Engineer: The binder covers a mostly helical patch, with an adjoining loop, on a carrier domain-containing protein.

The target sequence is: MSENRKKYDDAFIEVLEIEPEDLNEKLEYSSIETWDSVGHMALIAELEDVFEVSLEMDDVIDFGSYHTGLKTMEKYGVAF

The starting antibody Fv is: VH: QVQLVQSGAEVKKPGASVKVSCKASGYNFDGYLINWVRQAPRQGLEWMGMIAPFLGIIRYAQKFKDRVTMTRDTSTSTVYMELSSLRSEDTAVYYCARVDVGDDGTRYFDYWGQGTLVTVSS VL: DIVMTQTPLSLSVTPGQPASISCRSSESLLSDKGINALYWYLHKPGQPPQLLIYLVSNRFSGVPDRFSGSGSGTDFTLKISRVEAEDVGVYYCMQSVDYPHTFGGGTKVEIK

Predicted starting complex, target first:
Amino acid sequence: MSENRKKYDDAFIEVLEIEPEDLNEKLEYSSIETWDSVGHMALIAELEDVFEVSLEMDDVIDFGSYHTGLKTMEKYGVAF
Amino acid sequence: QVQLVQSGAEVKKPGASVKVSCKASGYNFDGYLINWVRQAPRQGLEWMGMIAPFLGIIRYAQKFKDRVTMTRDTSTSTVYMELSSLRSEDTAVYYCARVDVGDDGTRYFDYWGQGTLVTVSS
Amino acid sequence: DIVMTQTPLSLSVTPGQPASISCRSSESLLSDKGINALYWYLHKPGQPPQLLIYLVSNRFSGVPDRFSGSGSGTDFTLKISRVEAEDVGVYYCMQSVDYPHTFGGGTKVEIK
Repeated sequence: MSENRKKYDDAFIEVLEIEPEDLNEKLEYSSIETWDSVGHMALIAELEDVFEVSLEMDDVIDFGSYHTGLKTMEKYGVAF
Repeated sequence: QVQLVQSGAEVKKPGASVKVSCKASGYNFDGYLINWVRQAPRQGLEWMGMIAPFLGIIRYAQKFKDRVTMTRDTSTSTVYMELSSLRSEDTAVYYCARVDVGDDGTRYFDYWGQGTLVTVSS
Repeated sequence: DIVMTQTPLSLSVTPGQPASISCRSSESLLSDKGINALYWYLHKPGQPPQLLIYLVSNRFSGVPDRFSGSGSGTDFTLKISRVEAEDVGVYYCMQSVDYPHTFGGGTKVEIK
């Protein structure tokens, strides 16, 4: 697991208050109680801070799942 | 199973407004965008705009931005499209379509509603 | 707006024969994520449009392997290796690389 992948995973675990086992293909917006609109914006803000990037609004909108988010961050130069 | 069920056909006079509903079921409503697309008689498909229900974010095609309003009701898993100042050229079938964003980060319209015929006649 | 031009406007095909539909865009469909955001839909009479091909060449769930897509940049092709009666309808290409998302003018496929 790359250092960047660990940072990405840690952001999800910390912000959404979940376990590593919850980081799977079924993890998407509103699939758990903590990933609501407030949790979403907190997650985006944490990822922006951790990776020192600023996501465009369409990318924030399209960041709808754990796996989709990996591709979004790669657009901004984060290598996993 | 994913379903998008739209409200029934409407007949309107020029200058009126129409509000079309699209009720979603069979999936996590908040996790997907909804687009609106229309097709006038003997014409192709035309994208009107989209709504992201979970953030309440909306984008309208520039052509329609002054006349279209898109809203949602999360409690009933329903999105609405209202088109005002109707003209005869707004006669069309109006579709809602679910947008999926795949693991590669691209958007596509995977499931469509049955369509709502709006007829604008004087 | 990205203009999507389809040719031909219509095809009359003997059952079992191949069909080919061209879609040309006024601008490159290569997104900033490095993907050609080009899609094919089939609109059968009396039904909503249905997704056939996503990202140029990937068949959507349940789409027969007689459908294939190819192309890049501004030139894309949908091929039907053996047209069947159920394939009748209007085929549209669509781009999602830019707003507004735009469709081709459609290609009507019918059996002769």

Numbering runs sequentially along each chain. What does that surface offer?

Analyst: It mixes nonpolar side chains, such as target Met57 and Ile61, with the acidic Asp58 and Asp62, while the loop presents Tyr29. The structures and binding effects we discuss all come from prediction, not measurement. Each trial is compared with the template, meaning the best design so far.

Engineer: I need a binder at least as good as the start. Does heavy-chain F54W clear that bar?

Analyst: Yes, it is predicted to surpass it, and becomes the template. In CDR-H2, Phe54 lies against target Tyr29, His40 and Ile61. Tryptophan gives up His40 and a backbone hydrogen bond to Tyr29, but heavy-chain Asp30 now hydrogen bonds to that tyrosine, and heavy-chain Ala52 and Val101 reach Ile61. Some packing on target Asp62 and Lys75 is lost. The larger ring may help by reseating its neighbours.

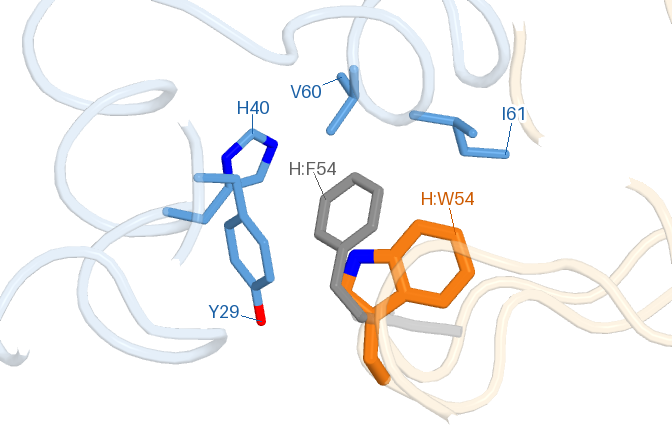
Heavy-chain F54W, with the old side chain gray, the new one orange, and target Tyr29, His40, Val60 and Ile61 blue. Here and below, any dashes link polar atoms that lie close in one sampled model; the text counts only contacts that most of the models share.

Engineer: What does heavy-chain D30V do to the strength of the complex?

Analyst: It weakens it greatly in the prediction. Asp30, in CDR-H1, rests against target Tyr29 and hydrogen bonds to it. With valine, no reliable binding arrangement emerges, perhaps because its side chain cannot accept that bond.

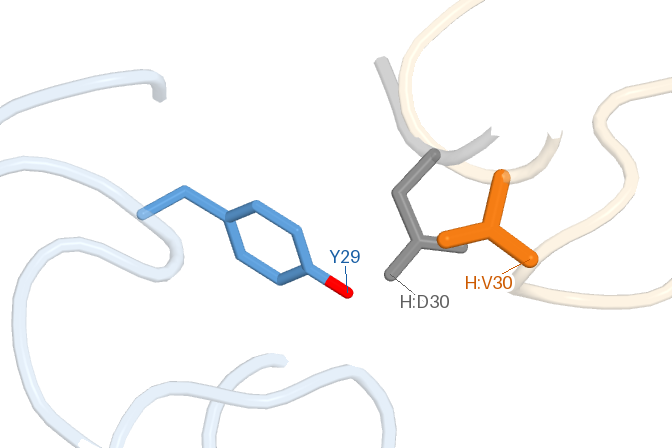
Heavy-chain D30V beside target Tyr29.

Engineer: With heavy-chain I57L, would you call the result a stronger or weaker binder?

Analyst: Stronger, as modelled, so the mutation joins the template. Ile57 in CDR-H2 touches target Met57, Val60 and Ile61. Leucine keeps Met57 and Val60, and heavy-chain Met50 also comes against target Met57. Moving the branch further from the backbone may suit this nonpolar patch.

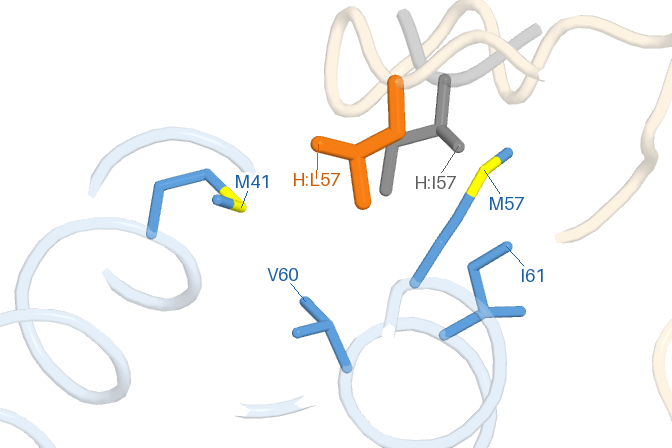
Heavy-chain I57L with target Met41, Met57, Val60 and Ile61.

Engineer: Would the antibody bind better or worse after heavy-chain I58V?

Analyst: Worse, according to the prediction. This CDR-H2 residue only grazes target Met57, as either isoleucine or valine. However, the template's backbone hydrogen bond from heavy-chain Trp54 to target Ser37 disappears, so Ile58 may help position the loop.

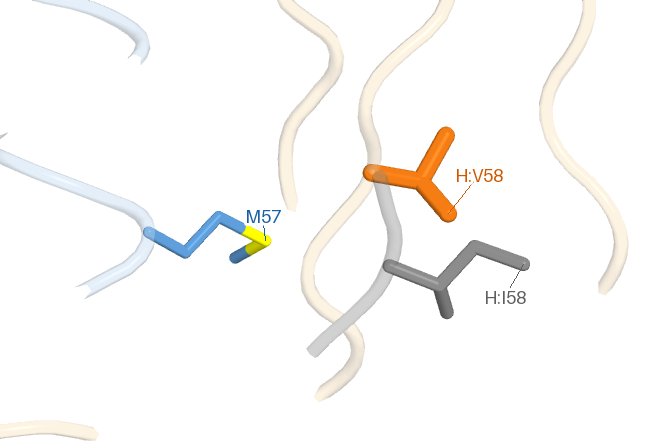
Heavy-chain I58V near target Met57.

Engineer: What happens to binding when the antibody carries light-chain Y99F?

Analyst: Predicted binding deteriorates sharply. Tyr99 in CDR-L3 sits against target Asp58 and hydrogen bonds to it, whereas the variant cannot be placed with confidence. Phenylalanine lacks only the hydroxyl, which suggests that this bond matters.

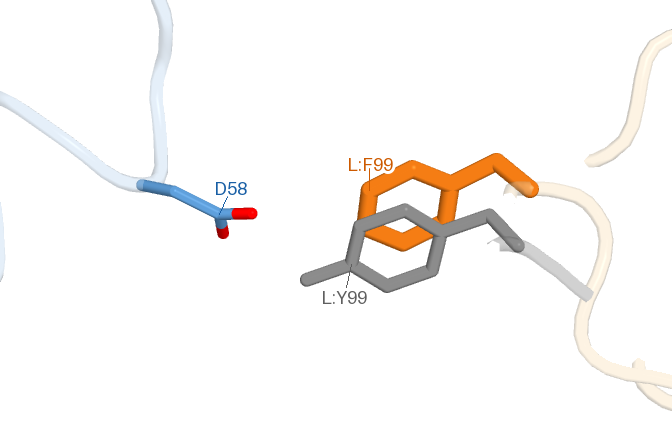
Light-chain Y99F beside target Asp58.

Engineer: Is heavy-chain L57V at least as good as the template?

Analyst: No, it is predicted to fall far short. Leucine contacts target Met57 and Val60, while valine contacts Met41, Met57 and Ile61. The hydrogen bond between heavy-chain Asp30 and target Tyr29 also goes. The shorter side chain still finds nonpolar partners, but possibly by shifting the binder into a poorer fit.

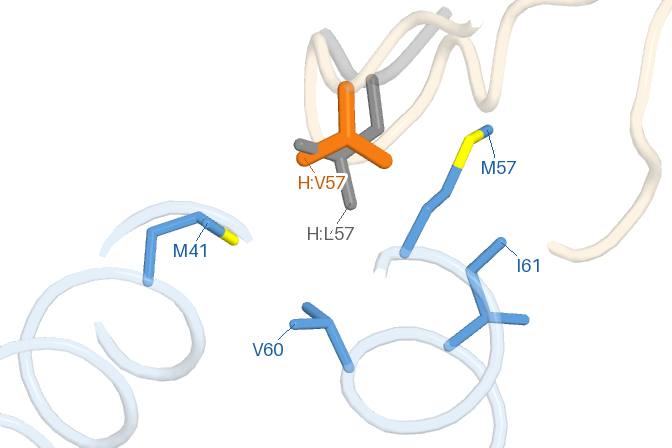
Heavy-chain L57V with target Met41, Met57, Val60 and Ile61.

Engineer: How does heavy-chain L33V affect the strength of the complex?

Analyst: It weakens the modelled complex. Leu33 in CDR-H1 just brushes target Ile61. Valine packs there more fully, and heavy-chain Arg107 gains packing against target Asp58. But heavy-chain Val101 leaves Ile61, and heavy-chain Asp30 loses its bond to target Tyr29. Those losses seem to outweigh the local gain.

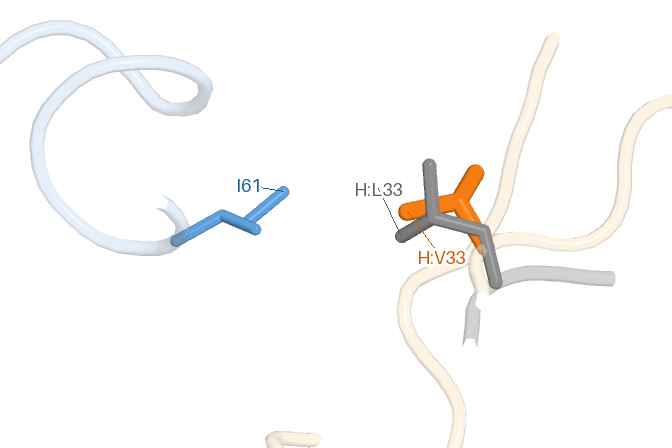
Heavy-chain L33V beside target Ile61.

Engineer: Would heavy-chain L33W make a stronger or weaker binder?

Analyst: Much weaker, by prediction. Leucine's light touch on target Ile61 gives way to a complex with no dependable geometry. The bulky indole may not fit, and together with the valine result this suggests a narrow preference for size and shape.

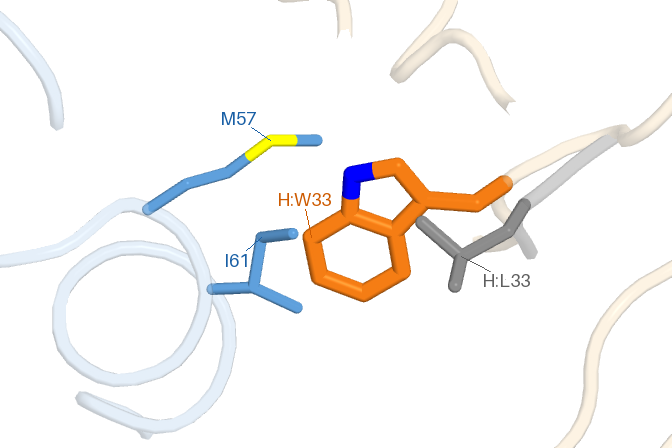
Heavy-chain L33W with target Met57 and Ile61.

Engineer: Is binding better or worse after heavy-chain W54F, which restores the starting residue?

Analyst: Far worse, as computed. In the current template, Trp54 lies against target Ile61 and its backbone bonds to Ser37. Phenylalanine yields no trustworthy placement, although it has one in the starting design. The only sequence difference from that design is heavy-chain Leu57, so the benefit of that leucine may depend on Trp54.

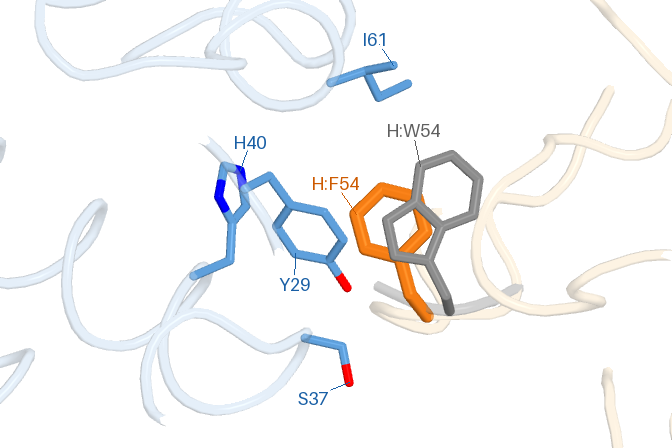
Heavy-chain W54F with target Tyr29, Ser37, His40 and Ile61.

Engineer: What becomes of binding with light-chain Y99R?

Analyst: It is expected to deteriorate severely. Tyrosine packs and hydrogen bonds at target Asp58, while arginine leaves the binder's position uncertain. Arginine could in principle pair with an aspartate, but this site appears to prefer a hydroxyl held on a rigid ring.

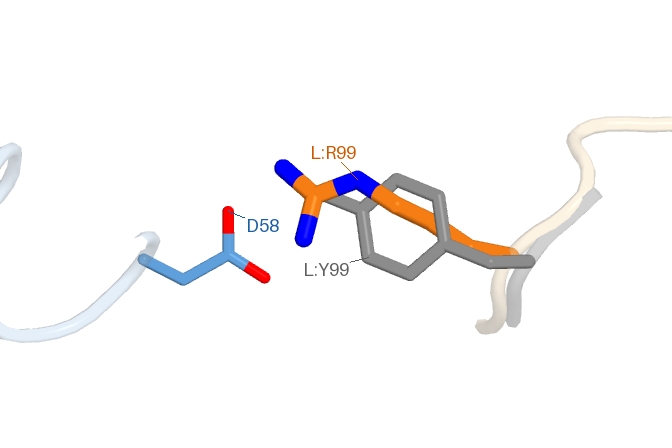
Light-chain Y99R beside target Asp58.

Engineer: Does heavy-chain L57T meet the standard of the template?

Analyst: No, its predicted binding falls far below it. Leucine covers target Met57 and Val60, and threonine gives no convincing bound structure. Threonine is polar and, like valine and isoleucine, branches next to the backbone. All three trail leucine, which points to shape as well as hydrophobicity.

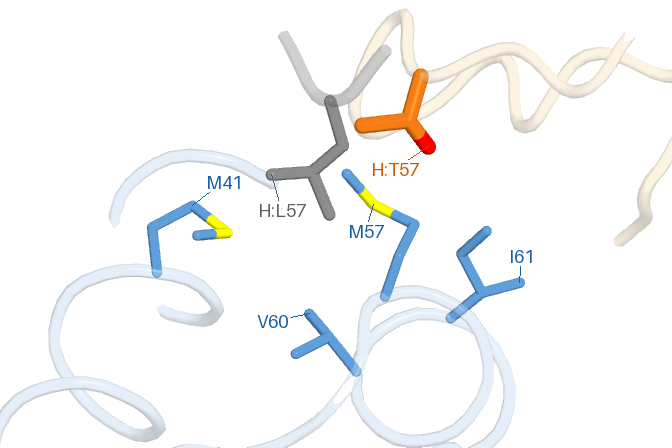
Heavy-chain L57T with target Met41, Met57, Val60 and Ile61.

Engineer: What does heavy-chain R59Q do to the complex's strength?

Analyst: Nothing notable in the prediction, so the template keeps arginine. This CDR-H2 residue forms a salt bridge with target Asp58 in the starting design, but in the current template it only leans on target Met57, as glutamine also does. Heavy-chain Met50 loses Met57 and heavy-chain Trp54 loses target Ile61, without evident cost.

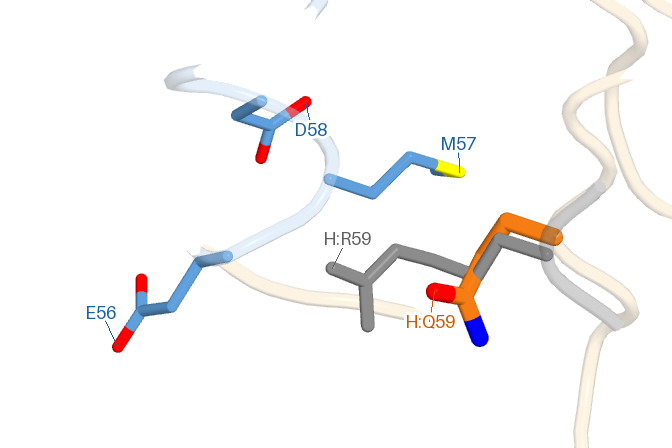
Heavy-chain R59Q with target Glu56, Met57 and Asp58.

Engineer: Would you call the heavy-chain I58L variant stronger or weaker?

Analyst: Weaker, as modelled. Both side chains merely skim target Met57, and nothing changes elsewhere, so the contacts do not explain the result.

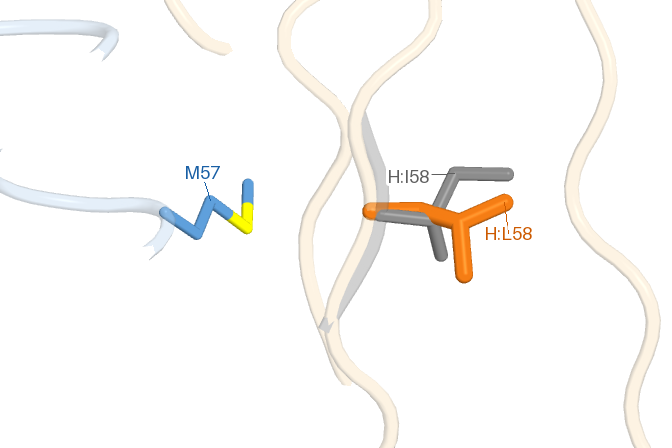
Heavy-chain I58L near target Met57.

Engineer: Would it bind better or worse after heavy-chain R107S?

Analyst: Much worse, the prediction says. Arg107 in CDR-H3 forms salt bridges with target Asp58 and Asp62, and the serine variant has no well-defined binding position. A short, neutral side chain presumably lacks the reach and charge for this acidic patch.

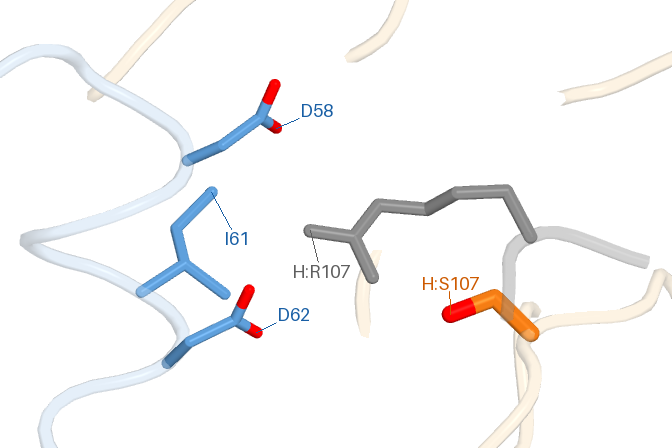
Heavy-chain R107S with target Asp58, Ile61 and Asp62.

Engineer: What happens to binding with heavy-chain G102T?

Analyst: Predicted binding improves, and the mutation enters the template. Gly102 in CDR-H3 scarcely meets target Asp62, and threonine makes no consistent target contact. Light-chain Lys33 gains a salt bridge to Asp62, while heavy-chain Met50 and Trp54 lose their respective contacts with target Met57 and Ile61. Replacing a flexible glycine may restrict the loop usefully.

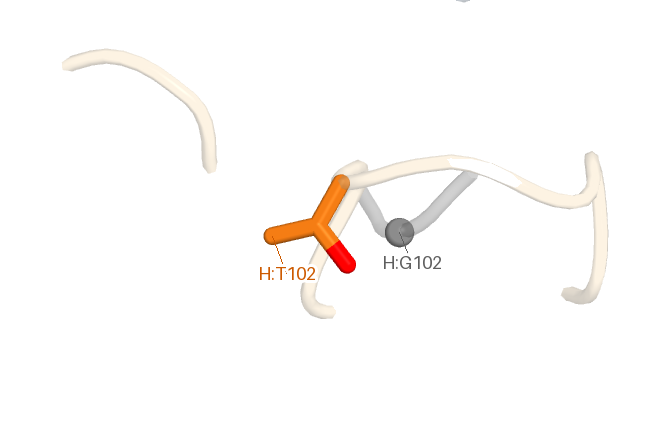
Heavy-chain G102T, with no target residue close enough to be drawn.

Engineer: Does heavy-chain T106S clear the bar this template sets?

Analyst: Yes, it matches it in the prediction, though the template keeps threonine. Neither residue at this CDR-H3 position holds a steady contact with the target, which may be why the methyl group makes little difference.

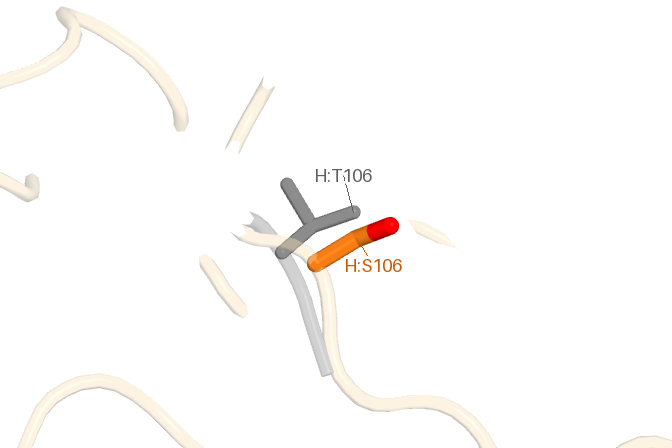
Heavy-chain T106S, with no target residue near enough to show.

Engineer: What does heavy-chain L55A do to the strength of the complex?

Analyst: It is predicted to weaken it drastically. Leu55 in CDR-H2 nestles among target Ser37, His40, Met41 and Ile61. With alanine the complex cannot be modelled reliably, probably because a methyl group leaves most of that space unfilled.

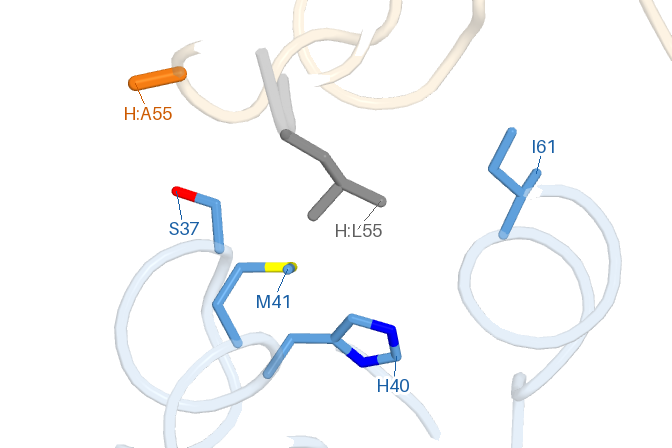
Heavy-chain L55A with target Ser37, His40, Met41 and Ile61.

Engineer: Does heavy-chain D100P give a stronger or weaker binder?

Analyst: Stronger, as computed, and it becomes the template. Neither aspartate nor proline at this CDR-H3 position steadily touches the target, and the salt bridge from light-chain Lys33 to target Asp62 is lost, so contacts do not account for the gain. Proline may stiffen the loop, or removing a negative charge may help near an acidic surface.

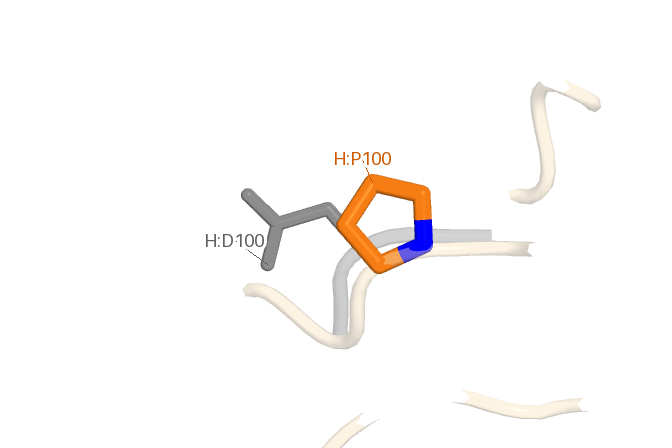
Heavy-chain D100P, with no target residue close enough to appear.

Engineer: Which design ranks best overall?

Analyst: The one carrying heavy-chain F54W+I57L+D100P+G102T. It is predicted to bind far better than the start, and its interface is modelled with confidence.

Its sequence is: VH: QVQLVQSGAEVKKPGASVKVSCKASGYNFDGYLINWVRQAPRQGLEWMGMIAPWLGLIRYAQKFKDRVTMTRDTSTSTVYMELSSLRSEDTAVYYCARVPVTDDGTRYFDYWGQGTLVTVSS VL: DIVMTQTPLSLSVTPGQPASISCRSSESLLSDKGINALYWYLHKPGQPPQLLIYLVSNRFSGVPDRFSGSGSGTDFTLKISRVEAEDVGVYYCMQSVDYPHTFGGGTKVEIK

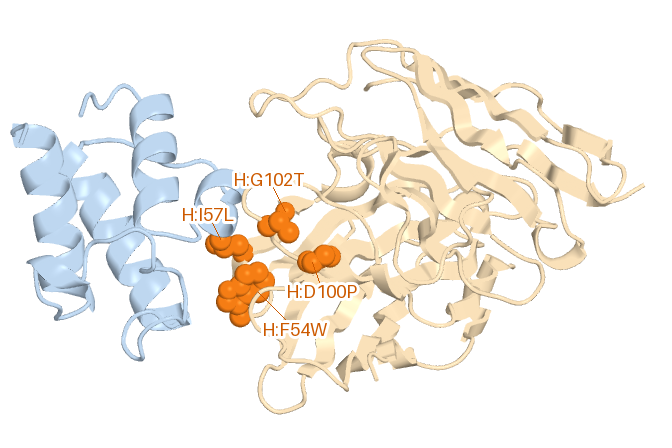
The whole final complex, with the target pale blue, the binder pale orange, and the side chains that differ from the start as orange spheres.

Engineer: So what does this target want from a binder?

Analyst: The predictions favor closely fitted nonpolar packing, flanked by specific polar partners. On the heavy chain, that means a large aromatic Trp54 against target Tyr29, Leu55 among target Ser37, His40, Met41 and Ile61, and Leu57 over target Met57 and Val60. Heavy-chain Leu33, Ala52 and Val101 also gather around target Ile61.

For the polar partners, they favor heavy-chain Asp30 hydrogen bonding to target Tyr29, the light-chain Tyr99 hydroxyl at target Asp58, and a positive heavy-chain Arg107 spanning target Asp58 and Asp62. With little or no direct contact, heavy-chain Ile58, Pro100 and Thr102 are also preferred, possibly for loop shape. Heavy-chain position 106 tolerates serine, and position 59 tolerates glutamine in an earlier template, although Arg59 pairs with target Asp58 in the final model.

The predictions argue against shrinking the CDR-H2 packing residues, branching next to the backbone at heavy-chain position 57, putting valine or tryptophan at heavy-chain position 33, or giving up the hydrogen bonds and salt bridges of heavy-chain Asp30, heavy-chain Arg107 and light-chain Tyr99.